The target is the chloroplast ATP synthase epsilon chain from Streptophyta.

Target sequence: MTLNLRVLSPNRVIWDSEVQEIIISTNSGQMGVLPNHVSLVTAVDIGVMKIRLNGKWSTMALMGGFAKIDKDRITILVNNAERDVDIDLQKAQETFRRAKACLVQAEGKRQVIEADVALKRARTLLEAINASPSDSN

Starting minibinder sequence: GSKKINFRIVLEFDEDEGIYKIKYEDEDGNLYTPKEALQKLKEANDDEDYEHFKEIFDESEFEIEEFQDR

Structure prediction before any mutation:
Amino acid sequence: MTLNLRVLSPNRVIWDSEVQEIIISTNSGQMGVLPNHVSLVTAVDIGVMKIRLNGKWSTMALMGGFAKIDKDRITILVNNAERDVDIDLQKAQETFRRAKACLVQAEGKRQVIEADVALKRARTLLEAINASPSDSN
Amino acid sequence: GSKKINFRIVLEFDEDEGIYKIKYEDEDGNLYTPKEALQKLKEANDDEDYEHFKEIFDESEFEIEEFQDR
């Protein structure tokens, strides 16, 4: 019993396979999705998605988007996403450091908002890496 | 293949219909409907990839009336 998960950006297919379960971040909190879930369309926040496949969990950093869930089919539309195995730790750490520096130097509400979003994205990349290898629960 | 078009997903409020619609914005700031964006991707991809994206973009034509967290 599996879910048909598709994670799509406007330019490419990021993930397209059967999986056992996913956990996504929505505006109301984390949501677990198993086969035969009620139909739903929801916003997906910048955050880490967990994917259970072959009895093991992996992670994907999502940069925000939308999810359409219909029984055992899940389509996630995102502007960008990165699988844990594809994230370069050193580049992610550099991106995080740059985002923090931008927030410190930001002047005015607009610059602060933009810097905060950039920081959230950079942190999400690091969280995806950190959550991946030791999740045995 | 090609990756010449970098779309991002945006929500646009349609004042005539009173709903939010998914649109695609290119690097120049031009906004496209899902059908228009798909046509642009057709020029950049072979036929097999086009059919795959066509199904995806058809799903992005769903209407979004309200979000709890706006």

All structures and binding outcomes described here are computed predictions, not laboratory measurements.

The E59I variant shows greatly improved predicted binding to the target. The starting binder has no reliable placement, whereas this design docks with Ile59, on its second helix, against the target's Lys68, Thr75 and Leu77. A branched hydrocarbon probably suits these strand residues better than a carboxylate, since even Lys68 offers a nonpolar stalk. This design becomes the reference, the best so far, on which new mutations are made and judged.

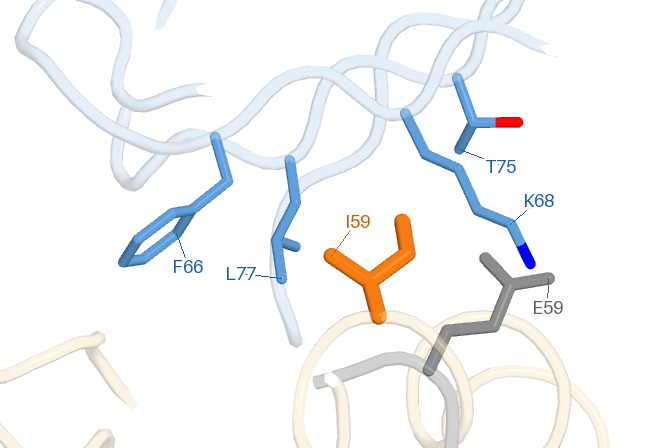
E59I near the target's Lys68, Thr75 and Leu77, with the old side chain in gray, the new one in orange and target residues in blue. The close-ups each come from a single predicted structure, whose polar contacts are dashed; the discussion ignores those that don't recur across predictions.

Predicted affinity after L11W/E55V/I59L stands far below that of the reference, and the binder loses its defined position. In the reference, its Leu11 rests on the target's Phe66, while its Glu55 forms a salt bridge with target Arg6 and touches Leu8. Valine cannot keep that charge pair, tryptophan may crowd Phe66, and leucine reshapes the contact at binder position 59. Any of these could be responsible.

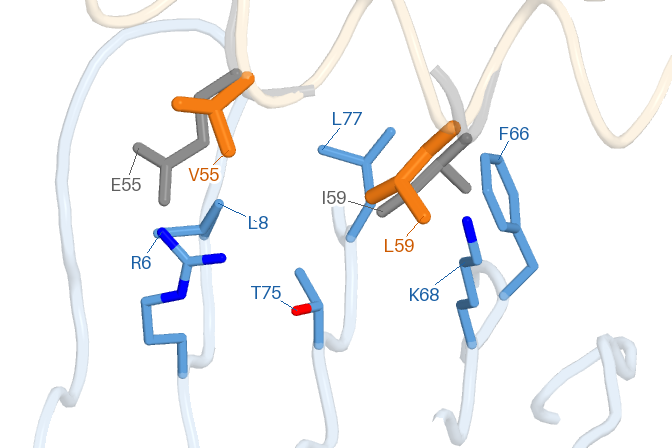
I59L and E55V, with the target's Arg6, Leu8, Lys68, Thr75 and Leu77.

I22G/Y24I/F62V, applied to the reference, yields a much looser binder in the prediction, with no dependable docking. The binder's Ile22 and Tyr24, on its second strand, ordinarily meet the target's Phe66 and Pro10 respectively, and its helical Phe62 covers target Val41. All three replacements are smaller, so the likely problem is a combined loss of nonpolar packing.

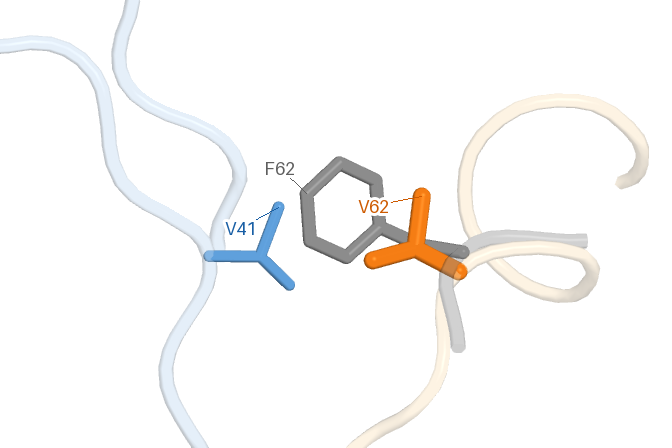
F62V beside the target's Val41.

The N6H/I22V/F62W variant shows reduced binding in the model. The old partners remain: binder His6 lies against target Asn11, Val22 against target Phe66, and Trp62 against target Val41, with the larger ring also reaching Lys68. These contacts do not explain the decline, but they show that touching more of the target need not improve a design.

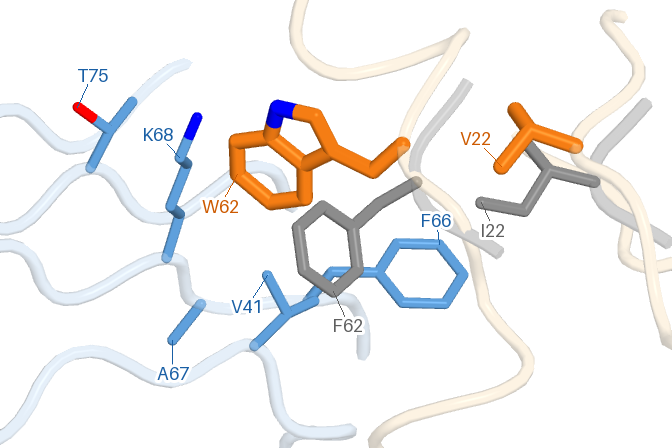
F62W and I22V, with the target's Val41, Phe66 and Lys68.

Computed affinity after E66K stands below that of the reference. Binder position 66, on the second helix, has no lasting contact with the target as either glutamate or lysine. Elsewhere, the binder's Arg8 now sits near the target's Arg121. Repulsion between these positive charges may contribute, although any link to the mutation is indirect.

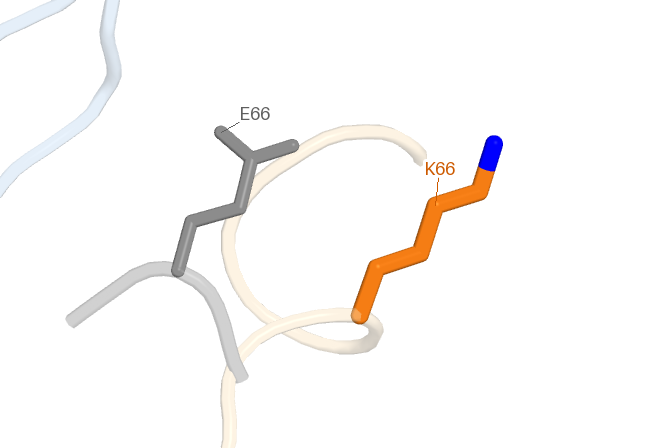
E66K on the binder, with no target residue near enough to be drawn.

F7L yields a binder predicted to be about equivalent to the reference. This binder loop residue makes a hydrogen bond to the target's Asn11 through its backbone, and leucine preserves it. A main-chain interaction can be fairly indifferent to the side chain, which would explain the tolerance. The mutation is not carried forward.

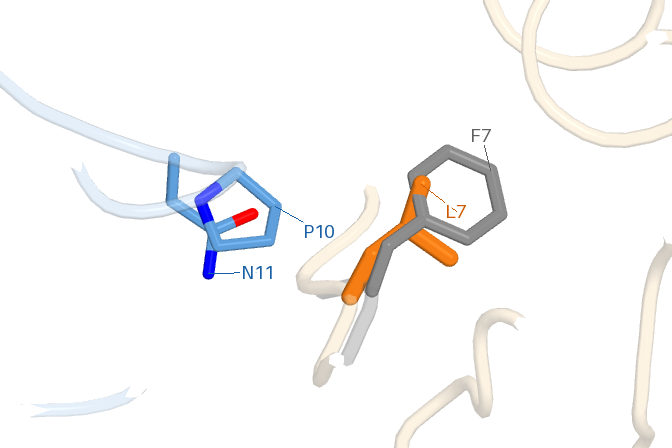
F7L beside the target's Pro10 and Asn11.

The N6Y/R8A/F67Y variant shows sharply reduced predicted binding and cannot be placed with confidence. In the reference, the binder's Asn6 leans on target Asn11, its Arg8 only grazes target Pro10 and Asn79, and its Phe67 has no regular partner. Such light contacts hardly account for so large a loss, and an effect on the binder's own conformation is possible.

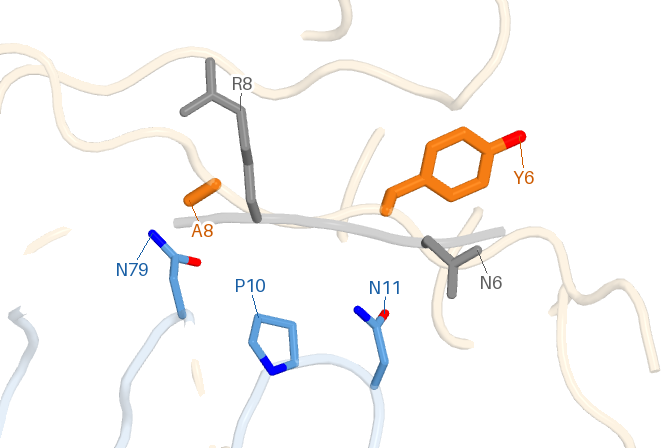
R8A and N6Y, with the target's Pro10, Asn11 and Asn79.

Modelled affinity after N6Y/Y50D/I59A stands far below that of the reference, again without a settled complex. Alanine removes most of the side chain that binder Ile59 lays against the target's Lys68, Thr75 and Leu77, a plausible cause given the effect of E59I. However, N6Y appears in the previous design too, and Y50D could disturb the binder's helix even though Tyr50 makes no sustained target contact.

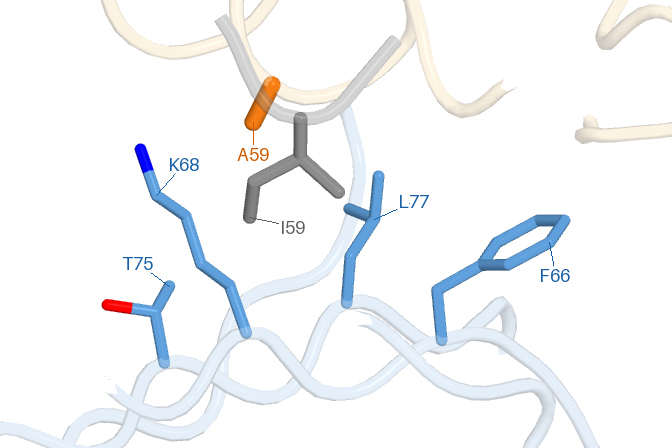
I59A facing the target's Lys68, Thr75 and Leu77.

K4L/I9Q/I22W is predicted to yield a far looser binder, one with no clear binding mode. In the reference, Ile9 on the binder's first strand nestles among the target's Pro10, Leu77, Val78 and Asn79, and its backbone hydrogen bonds to Asn79. Glutamine would bring a polar amide into this largely nonpolar patch, while tryptophan at binder position 22 may be too bulky beside target Phe66. The binder's Lys4 has only a glancing contact with target Asn11 to lose.

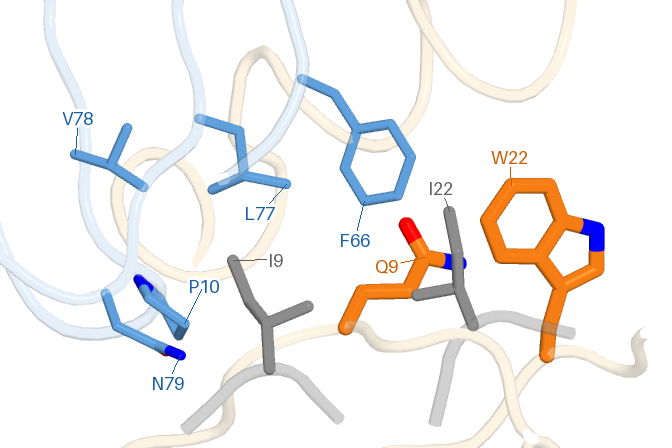
I9Q and I22W, with the target's Pro10, Phe66, Leu77, Val78 and Asn79.

The I22L variant shows essentially unchanged binding in the model. Leucine meets the target's Phe66 as isoleucine does. The binder's Leu11 loses touch with that ring, while its Glu55 and Asp58 gain packing against target Arg6 and Lys68 respectively. An aliphatic residue of the same size seems to be accommodated by small adjustments that balance out. The reference keeps Ile22.

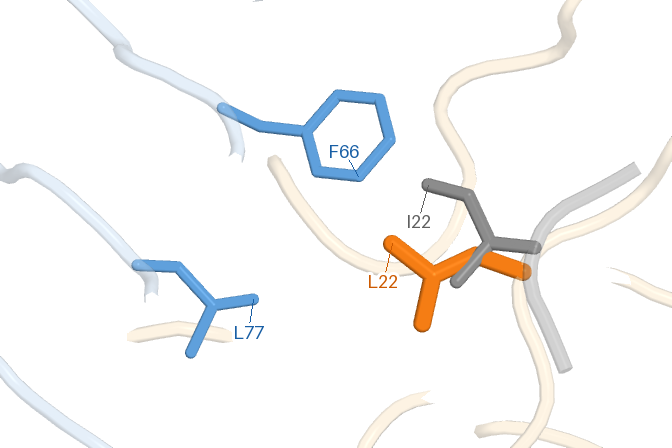
I22L beside the target's Phe66 and Leu77.

Expected affinity after R8M/I22Y/F62Y falls far below that of the reference, and the docking becomes uncertain. Tyrosines replace binder Ile22, next to target Phe66, and binder Phe62, next to target Val41. Each adds bulk and a hydroxyl at a nonpolar contact, which may be costly to bury. Their effects cannot be separated from the loss of the binder's lightly engaged Arg8.

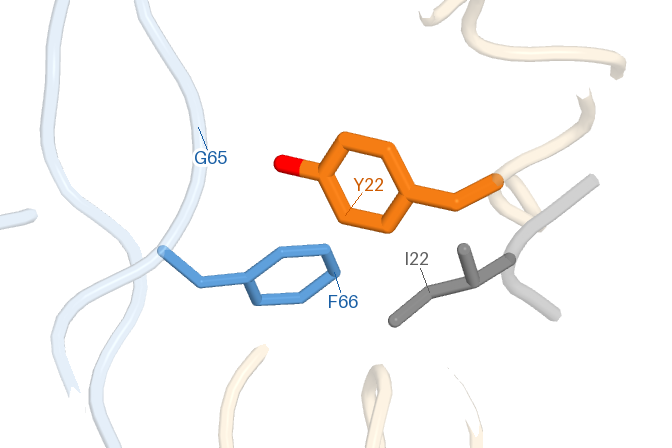
I22Y beside the target's Gly65 and Phe66.

N6K/F7L/F67E, applied to the reference, yields a looser predicted binder. Its Lys6 merely brushes the target's Asn11, where asparagine sits snugly, while Leu7 keeps the backbone hydrogen bond. Binder position 67 stays unengaged, and Phe62 gains a contact with target Lys68. Since F7L alone is neutral, suspicion falls on the weakened loop contact or the new charge on the helix.

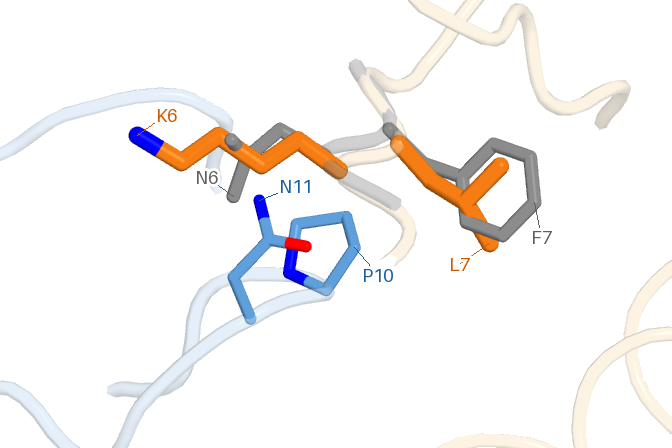
F7L and N6K, with the target's Pro10 and Asn11.

The F53V variant shows greatly reduced computed binding, with no trustworthy placement on the target. Phe53, on the binder's second helix, only skims target Pro10 in the reference, so direct contact explains little. The ring may instead support the binder's own core and hold the binding surface in shape, a job for which valine would be too small.

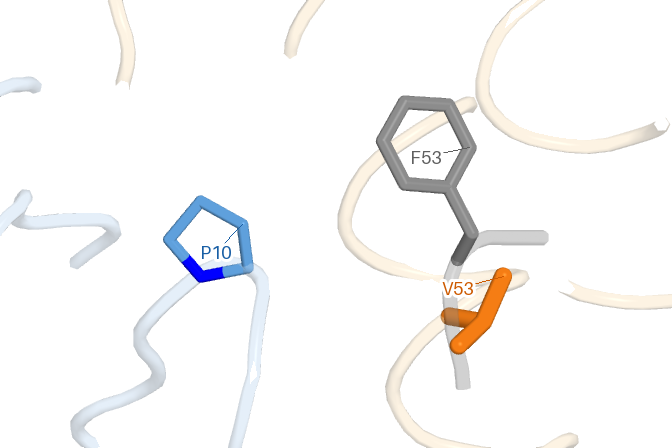
F53V near the target's Pro10.

Predicted affinity after I9H stands far below that of the reference. The binder's His9 retains the backbone hydrogen bond to target Asn79, adds a hydrogen bond to that residue's main chain, and still touches Val78. However, it gives up isoleucine's packing against target Pro10 and Leu77. The extra polar interaction apparently cannot repay the loss of hydrophobic contact.

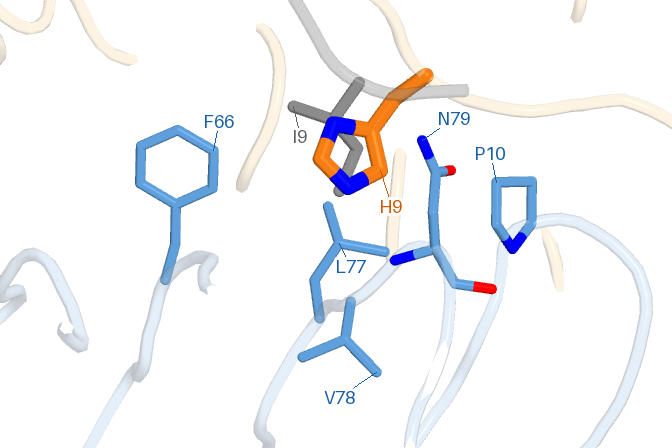
I9H among the target's Pro10, Leu77, Val78 and Asn79.

I9M/I19K/E66K yields a tighter binder in the prediction. Its Met9 keeps the backbone bond to target Asn79 and the contacts with Leu77 and Val78, and trades packing against Pro10 and Asn79 for the ring of Phe66. The binder's Glu55 also settles against target Arg6, while neither new lysine engages the target consistently. Flexible, nonpolar methionine is a plausible source of the gain, especially as E66K alone is unfavorable, but no design isolates it. All three mutations join E59I in the new reference.

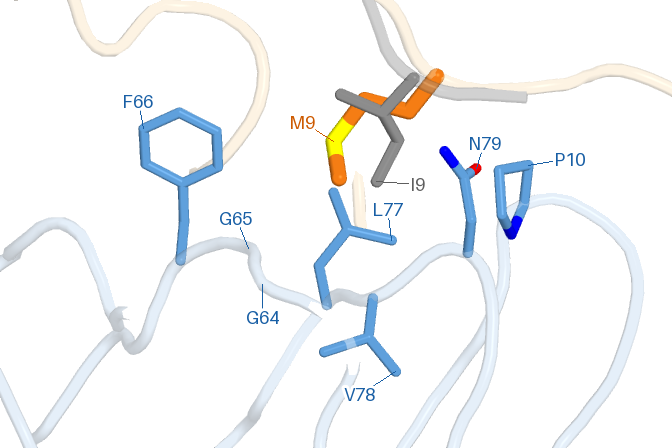
I9M among the target's Pro10, Phe66, Leu77, Val78 and Asn79.

The I5K/D49S/I56Y variant shows much weaker modelled binding than the new reference. Binder Ile56 fits against the target's Leu8, Pro10 and Leu77. Tyrosine keeps these partners, adds Ser9 and hydrogen bonds to the backbone of Val78. Yet the binder shifts, and although its Glu63 now reaches target Val41, its Met9 loses target Phe66, Leu77 and Val78. The larger ring probably pries the strand away from its packing site. Near target Asn11, binder position 5 keeps a faint contact and position 49 loses one.

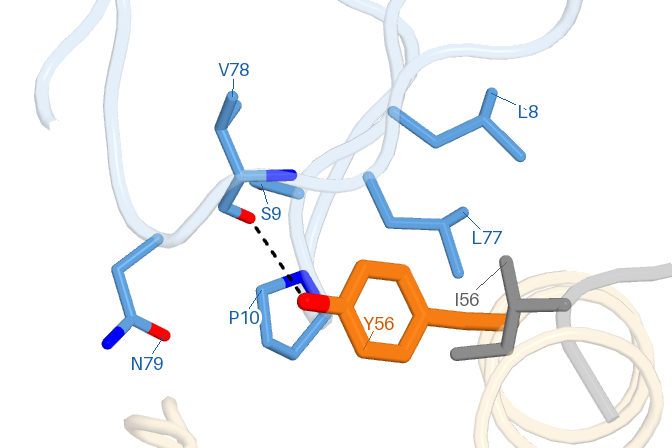
I56Y, with the target's Leu8, Ser9, Pro10, Leu77 and Val78.

Computed affinity after K4L/D49G/E63I stands above that of the reference. Where binder Glu63 has no stable partner, Ile63 lies against the target's Val41 and Phe66, and the binder's Lys66 and Phe67 now reach Val41 as well. Leu4 and Gly49 give up marginal contacts with target Asn11, which binder Lys3 now meets. Some packing is lost, between binder Met9, His52 and Glu55 and target Val78, Leu8 and Arg6 respectively. Extending the helix's hydrophobic face plausibly outweighs those losses, though the three mutations are tested only together. All are kept.

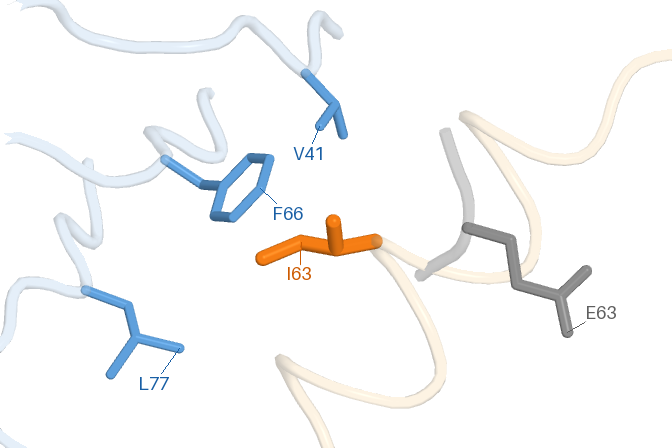
E63I facing the target's Val41, Phe66 and Leu77.

The best design overall carries K4L/I9M/I19K/D49G/E59I/E63I/E66K. It is predicted to bind far better than the starting minibinder, with a confidently modelled interface.

Final sequence: GSKLINFRMVLEFDEDEGKYKIKYEDEDGNLYTPKEALQKLKEANDDEGYEHFKEIFDISEFIIEKFQDR

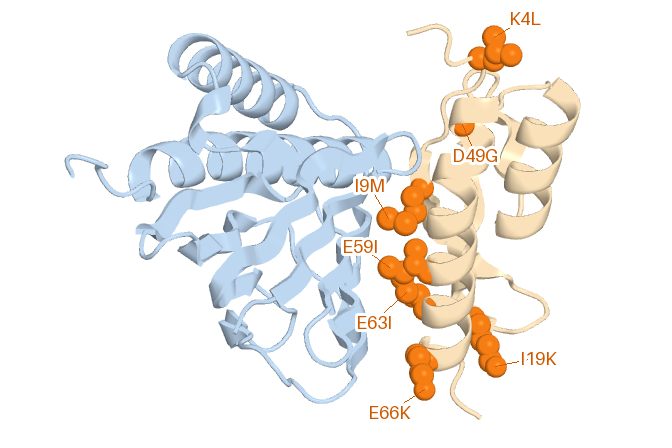
The whole final complex, with the target in pale blue, the binder in pale orange and side chains that differ from the start as orange spheres.

The predictions favor a binder that covers this target's strands with a continuous nonpolar surface. Along the binder's second helix, that means Ile56 against target Leu8 and Pro10, Ile59 against Thr75, and Phe62, Ile63 and Phe67 around the target's Val41 and Phe66. Isoleucine at position 59 has the clearest support from a single mutation. The binder's strands do best with medium-sized hydrophobic residues: methionine at 9, leucine at 11, and isoleucine or leucine at 22, alongside Tyr24 on target Pro10.

Polar interactions complete the favored interface. Binder Glu55 pairs with target Arg6, binder His52 hydrogen bonds to the backbone of target Ser9 and Arg12, and the main chain at binder positions 7 and 9 bonds to target Asn11 and Asn79. Asn6 is worth retaining in the binder, although it is only ever changed alongside other residues.

The predictions argue against a polar side chain at binder position 9, glutamate at 59, and shrinking Phe53. With less certainty, because the mutations come in groups, they also disfavor large aromatic rings at 11, 22 and 56, and cutting back the side chains at 22, 59 and 62. An added hydrogen bond is unlikely to help here if it costs hydrophobic packing around the target's Phe66 and Leu77.